# Fitting a minibinder to NrdR

The target is NrdR from Eubacteriales, a transcriptional repressor of ribonucleotide reductase genes. The binding site is a largely nonpolar helical surface beside a positively charged loop.

The target sequence, possibly a single domain: MEGGNESVFSFPLFESVREHRWEPDMKCPFCGRDNTRVIDSRPADENNSIRRRRVCDECGKRFTTYEKIETIPLIVIKKDNNRETYDRSKIEAGVLRACHKRPVSANQITRLVDEVETDVFNMEEKEIPSQVIGELVMDRLKSLDAVAYVRFASVYREFKDINTFMDELKKVMSTKN

The starting minibinder, 75 residues long: SNSARKKRNLRIAIAKHERIARETENAFAKQFAKRVVQIARKAIKKIDNGEYKDADEMIRFVKLATDVVETELAD

Computed backbone of the complex, before any changes:
């Protein structure tokens, strides 16, 4: 057995080894052929992207690409089936309103909204019902302030039913007990 | 133990929330106040029947619901 990693990278034959892998090539923007390679990679934009210098092995021309984390707009489906782009500030405004006059700090509100936002994006969905976001907020408000929880739930549930009010109170009373 | 005291506090809550229900322009506070009155009256009946565990649960609901109404009216 030889420790033979030195020979593979030195020879043109390593191109044939790579042919057996599912590895997409970047198409050359000048000649259109799928035979390009990275010759330099560096962080860019405060480490939010990777700048890559590439060369086409067919035409010899060089070009630059940037690799960024994909930012797909999250769509929120409202109760009336209207669609809106996800907006953190709408969640924050709703929580602030529910917590008005409550012993809840601005830092607690910010942390709650941060955690809800993390949960929403970790679902990795392109579209989510607004009801899902509302439930995530209510789950965290229940532990934070019982009055704020009930006030938020009454708006989210479009409080029209006293029995719904009693059910939400029971959930809060049961959690404390 | 303190059944008379509990009933007195419930009657005070009833009077307060009946006034709120008549006078407020806030539709949400009005509906909550009406429900507080219903629960408080039921709690008094539970005390009169010796159902103290049920009554104490309803008293806790009245206290929480009162906080909700007061917070809403402060907006």

Binder helices 2 and 3 cover target residues including Val147, Val150, Phe165 and Met166, while the binder's far end meets Lys101 and Arg102 in the target's loop. All structures and binding effects here are computed, not measured. Each design is made from the current lead, initially the starting binder, and compared with it.

## Helix 1 and the nonpolar face

Would His17→Asn strengthen the binder's grip? No, the predicted grip weakens, and the edit is dropped. His17, in binder helix 1, makes no lasting contact with the target, and the variant cannot be placed reliably, so contacts do not explain the loss.

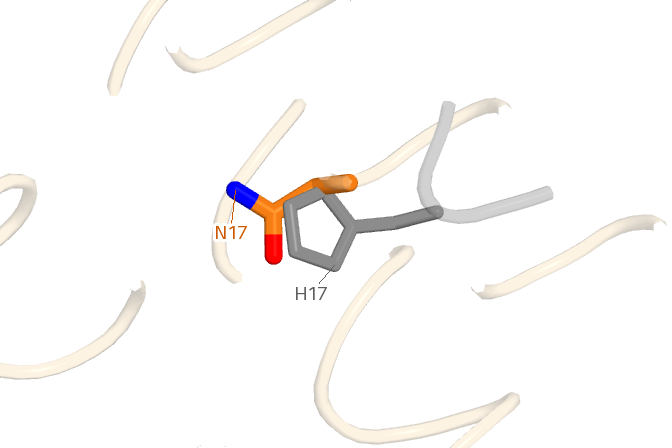
His17→Asn, with the old side chain gray and the new one orange; target residues, blue in close-ups, are too distant to appear. Only one of the repeated predictions is pictured each time, with dashes for its possible hydrogen bonds; a bond that most other predictions lack is treated as absent in the text.

Is Ile39→Thr an edit I'd regret ordering? Probably, since modelled binding gets worse. Ile39 in helix 2 rests against the target's Met166, whereas the threonine version has no dependable binding position. A smaller, more polar side chain may cover methionine less well.

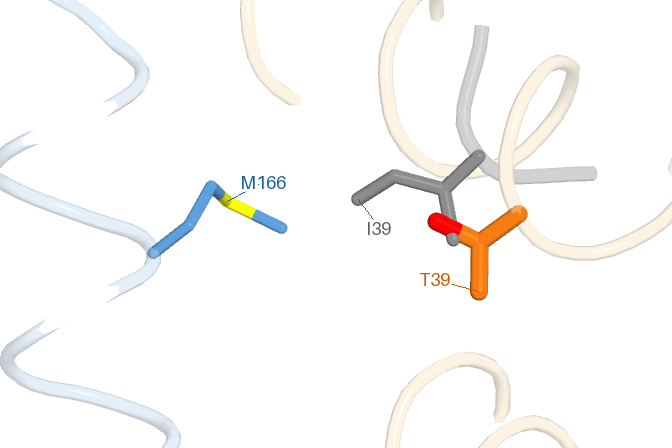
Ile39→Thr beside the target's Met166.

Could you say whether the binder attaches better after Phe32→Met and Thr71→Asp? It is predicted to attach less well. Phe32 in helix 2 lies against the target's Val150, Phe159 and Phe165. Thr71 in helix 3 hydrogen-bonds to the target's Arg102 and touches its Val147 and Arg151. The new arrangement is uncertain, and neither edit can be blamed alone.

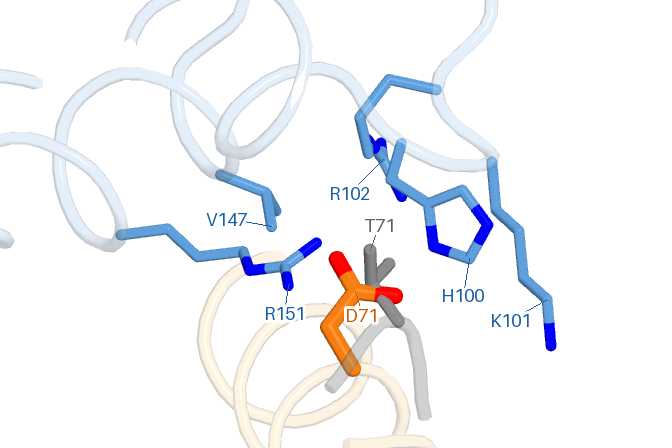
Thr71→Asp near the target's Arg102, Val147 and Arg151.

Do Arg60→Phe and Val68→Trp compromise binding? Yes, the prediction is poorer. In helix 3, Arg60 meets the target's Met173, and Val68 its Val147 and Val150. No trustworthy complex emerges after the edits. Tryptophan may be too bulky against those valines, though its effect is not isolated.

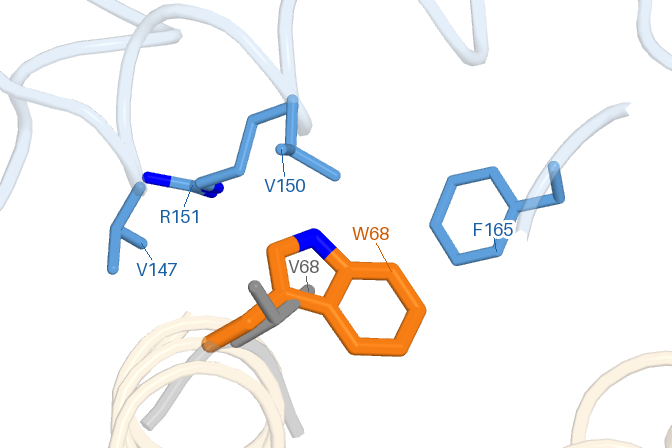
Val68→Trp among the target's Val147, Val150, Arg151 and Phe165.

Is this a worse binder after Leu64→Tyr? Yes, it is expected to bind worse, so the starting binder remains the current lead. Leu64 in helix 3 nestles against the target's Ala146, Val147 and Leu169. Tyrosine's placement is unresolved, but its large ring and hydroxyl plausibly fit this nonpolar patch poorly.

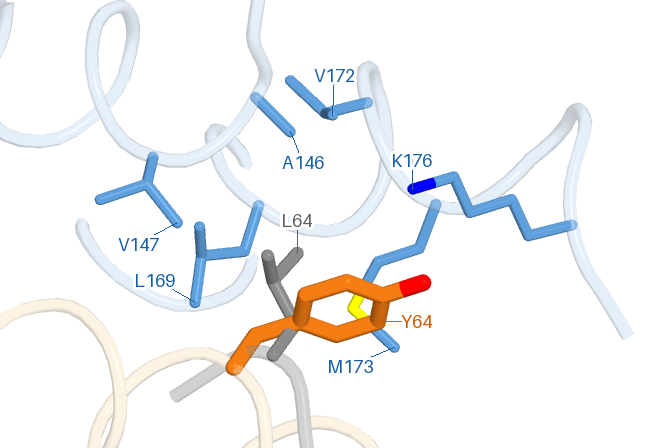
Leu64→Tyr near the target's Ala146, Val147 and Leu169.

## Around the target's Arg151 and Phe165

Would Glu72→Tyr tighten the hold? No, predicted binding stays roughly level, and the edit is not kept. Helix 3 trades a salt bridge with the target's Arg151 for a glancing contact with its Ser154. The binder also shifts: its Phe28 and Phe32 pick up the target's Ile162, and Phe32 leaves the target's Val150 and Phe159. The gains may offset the losses.

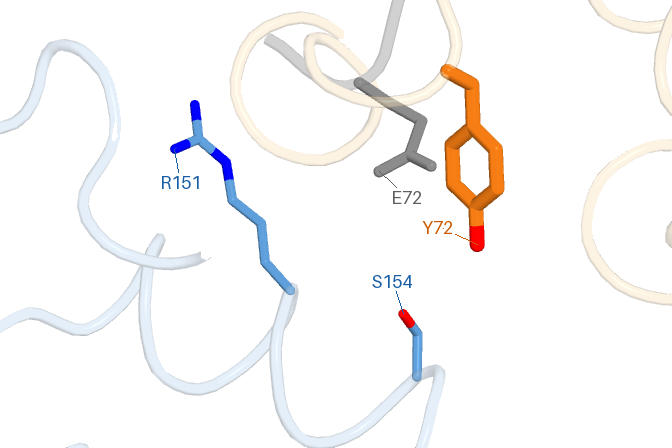
Glu72→Tyr with the target's Arg151 and Ser154.

Would I regret ordering Phe32→Ile? Probably, as computed binding declines. The original ring reaches the target's Val150, Phe159 and Phe165, while the isoleucine variant finds no clear seat. Nonpolar character alone seems insufficient here.

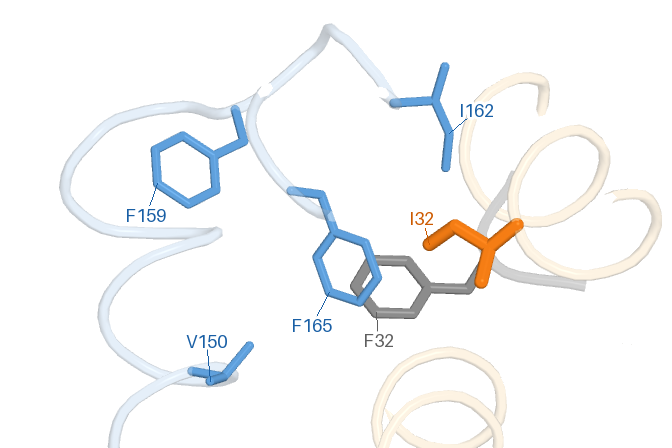
Phe32→Ile facing the target's Val150, Phe159, Ile162 and Phe165.

Does the binder attach better after Phe32→Leu and Ile39→Trp? No, its modelled attachment is weaker. These helix 2 edits replace the ring against the target's Phe165 and the isoleucine against its Met166. Without a reliable new structure, the contacts cannot tell which matters.

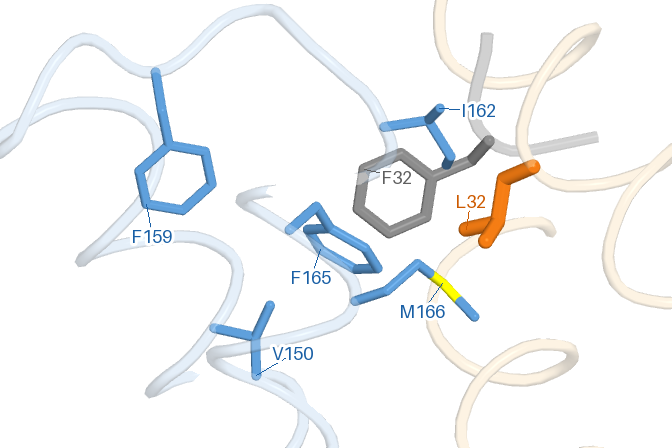
Phe32→Leu near the target's Val150, Phe159 and Phe165.

Does Arg35→Gln compromise binding? No, it about matches the current lead in prediction, without replacing it. Both side chains lean from helix 2 onto the target's Phe165, suggesting that this contact needs no positive charge.

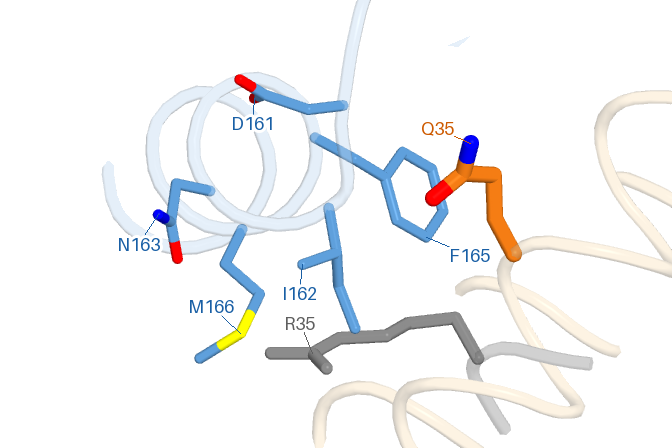
Arg35→Gln near the target's Ile162, Phe165 and Met166.

Is the binder worse after Ala65→Arg? Yes, it is predicted to bind far worse, and alanine stays. Its methyl group in helix 3 sits directly against the target's Phe165. The variant cannot be positioned with confidence, but such a close nonpolar contact probably has no room for a long, charged side chain.

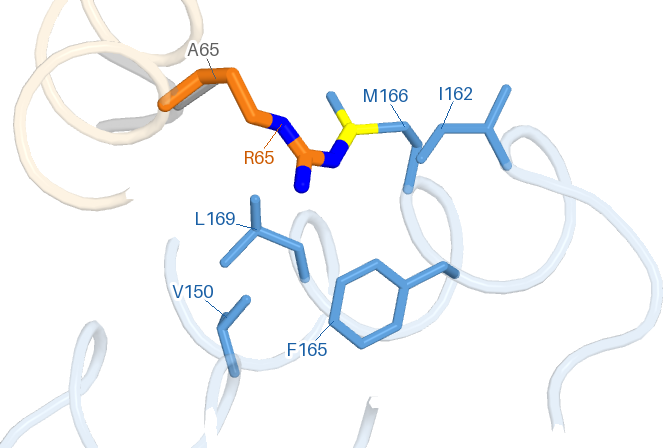
Ala65→Arg among the target's Val150, Phe165 and Leu169.

Would Phe32→Gln strengthen the grip? Yes, predicted binding is far stronger, and this design becomes the current lead. Where the ring pressed on the target's Val150, Phe159 and Phe165, glutamine only grazes its Ser154 and Phe165. The gains appear elsewhere: binder Arg35 hydrogen-bonds to target Ser154, and binder Lys42 and Glu57 reach target Met166 and Lys170, respectively. A flexible, polar side chain may let its neighbours settle in a way that the nonpolar residues tried here do not.

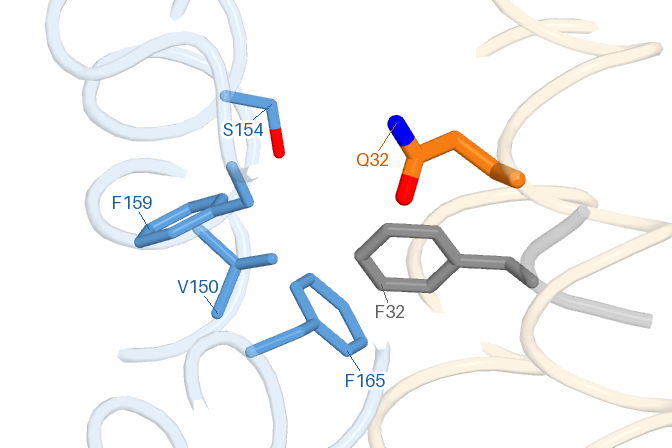
Phe32→Gln with the target's Val150, Ser154, Phe159 and Phe165.

## Helix 3 and the tail

Is Ala74→Trp something I'd regret ordering? Probably, because expected binding worsens, and the edit is set aside. Either residue in the binder's tail makes a backbone hydrogen bond to the target's Lys101, so the contacts leave the decline unexplained.

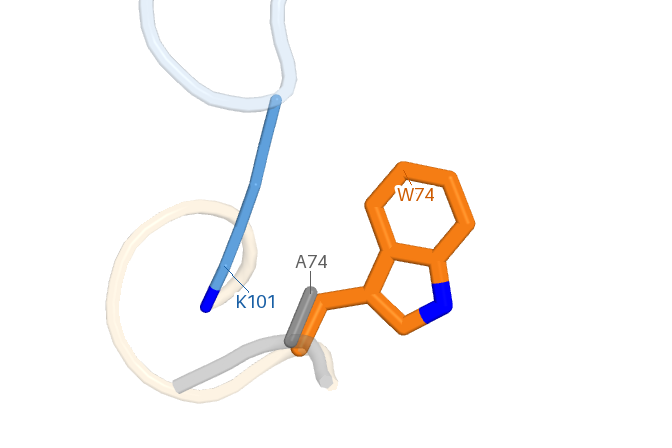
Ala74→Trp beside the target's Lys101.

Could you say whether Phe61→Met and Asp67→Glu help the binder attach? They do in the prediction, and both join Gln32 in the current lead. Met61 keeps the ring's contacts with the target's Met166, Leu169, Lys170 and Met173. Asp67 only brushes the target's Val147, whereas the longer Glu67 rests on it and forms a salt bridge with target Arg102. Binder Glu72 gains a backbone hydrogen bond to target Lys101, although losses include binder Glu57's salt bridge to target Lys170. The credit belongs to the pair.

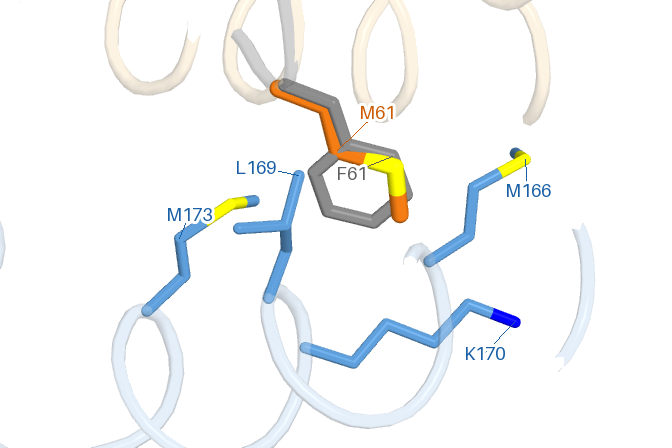
Phe61→Met against the target's Met166, Leu169, Lys170 and Met173.

## Across helices 2 and 3

Do Arg35→Phe and Val68→Ala compromise binding? Yes, computed binding falls, and neither is kept. Phe35 retains packing with the target's Phe159, Ile162 and Phe165 and adds its Asp161, but loses the hydrogen bond to its Ser154, which binder Gln32 now engages. Ala68 still touches the target's Val150 but no longer its Val147. Either loss could contribute.

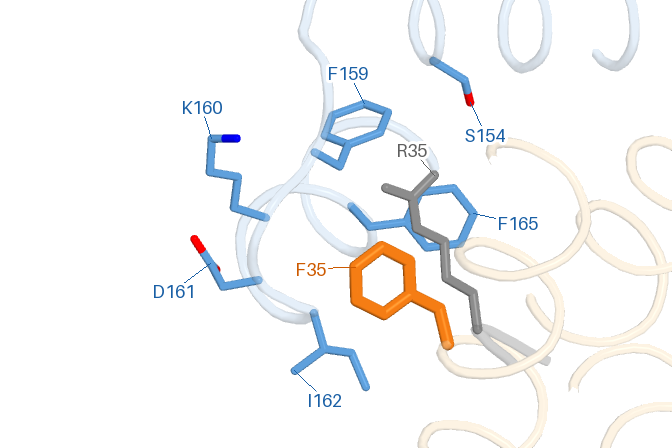
Arg35→Phe near the target's Ser154, Phe159, Asp161, Ile162 and Phe165.

Is this a worse binder after Arg35→Leu and Arg60→Leu? Yes, as modelled, so both arginines stay. Leu60 preserves the contact with the target's Met173, but Leu35 keeps only its Phe165, giving up its Ser154, Phe159 and Ile162. That makes position 35 the likelier cause, without proving it.

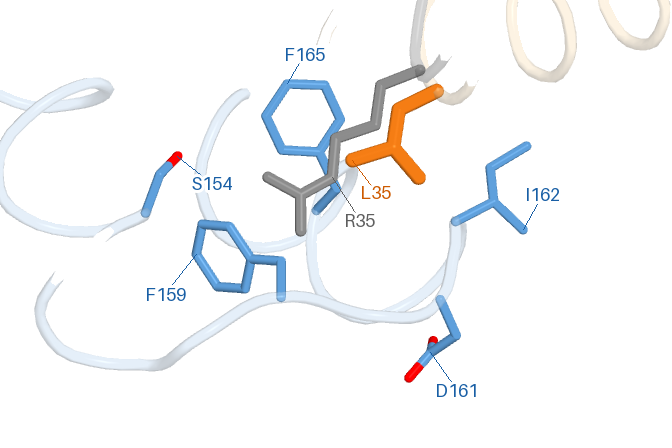
Arg35→Leu near the target's Ser154, Phe159, Ile162 and Phe165.

Would Glu67→Arg strengthen the hold? No, predicted binding is about the same, and glutamate stays. Contact with the target's Val147 survives, while the salt bridge to its Arg102 gives way to neighbouring positive charges. The bridge therefore seems to contribute little.

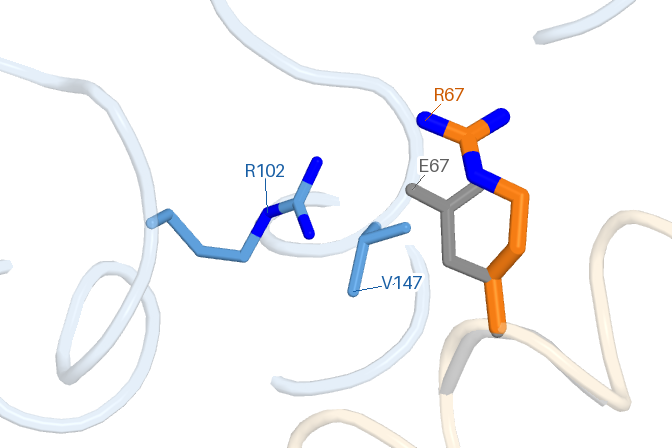
Glu67→Arg with the target's Arg102 and Val147.

Would I regret ordering Gln38→Arg? Not really, since expected binding hardly changes, though the edit is not carried forward. Both helix 2 side chains lie against the target's Ile162, probably through their nonpolar stems.

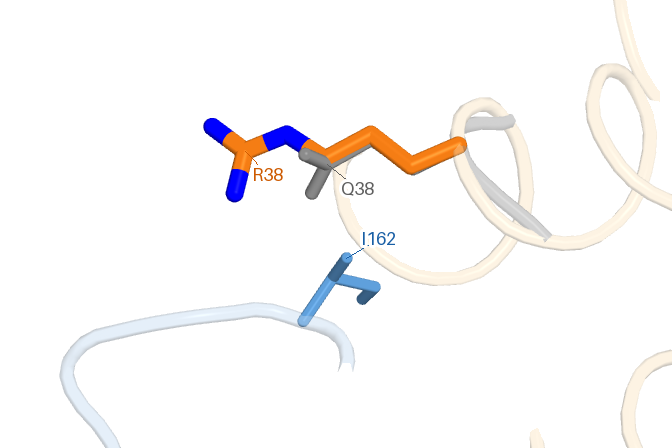
Gln38→Arg beside the target's Ile162.

Does the binder attach better after Arg35→Phe and Thr71→His? No, predicted attachment is far worse, and the current lead stands. Phe35 again forfeits the hydrogen bond to the target's Ser154. His71 hydrogen-bonds to the target's Arg151 and His100 backbone, but loses threonine's bond to target Arg102 and its contact with target Val147. The new bonds apparently fail to compensate, though neither edit is tested alone.

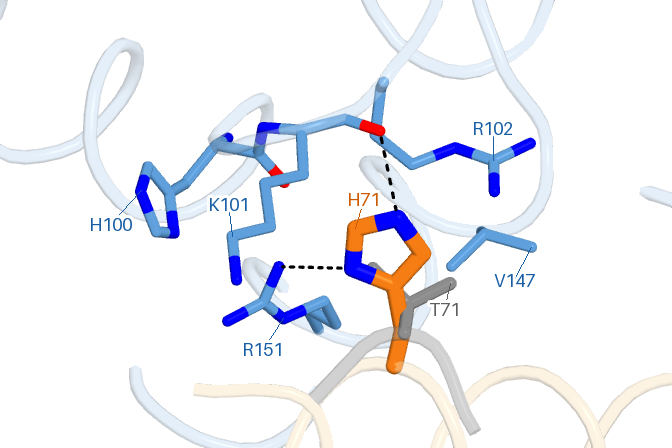
Thr71→His among the target's His100, Lys101, Arg102, Val147 and Arg151.

## The whole interface

The best design carries Phe32→Gln, Phe61→Met and Asp67→Glu, and is predicted to bind far better than the start, with a confidently modelled interface.

Its sequence is: SNSARKKRNLRIAIAKHERIARETENAFAKQQAKRVVQIARKAIKKIDNGEYKDADEMIRMVKLATEVVETELAD

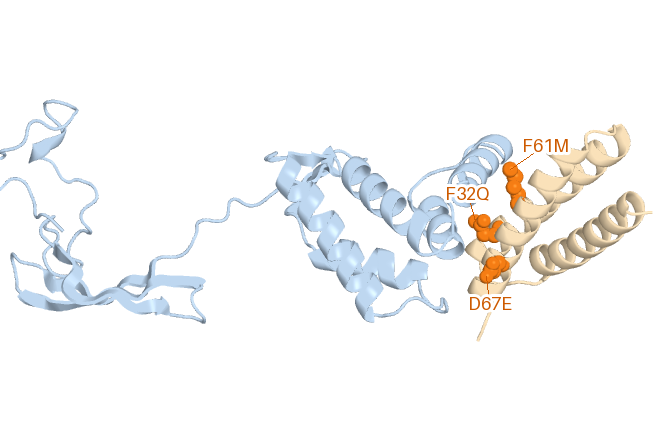
The final complex, with the target pale blue, the binder pale orange and the side chains changed from the start as orange spheres.

What does this target want? The predictions favor a closely fitted nonpolar core: binder Ile39 and Met61 around target Met166, and binder Leu64 and Val68 over target Val147 and Val150. They favor a small residue at binder position 65 and, at 32, glutamine over the nonpolar residues tried.

Around that core, they favor side chains that both pack and hydrogen-bond, with binder Arg35 reaching target Ser154 and binder Thr71 reaching target Arg102, although that evidence comes from paired edits. Binder positions 38, 67 and 72 tolerate the charge changes tried.

The predictions argue most strongly against arginine at binder position 65 and the pairing of Phe35 with His71. They also disfavor asparagine at 17, isoleucine at 32, threonine at 39, tyrosine at 64 and tryptophan at 74.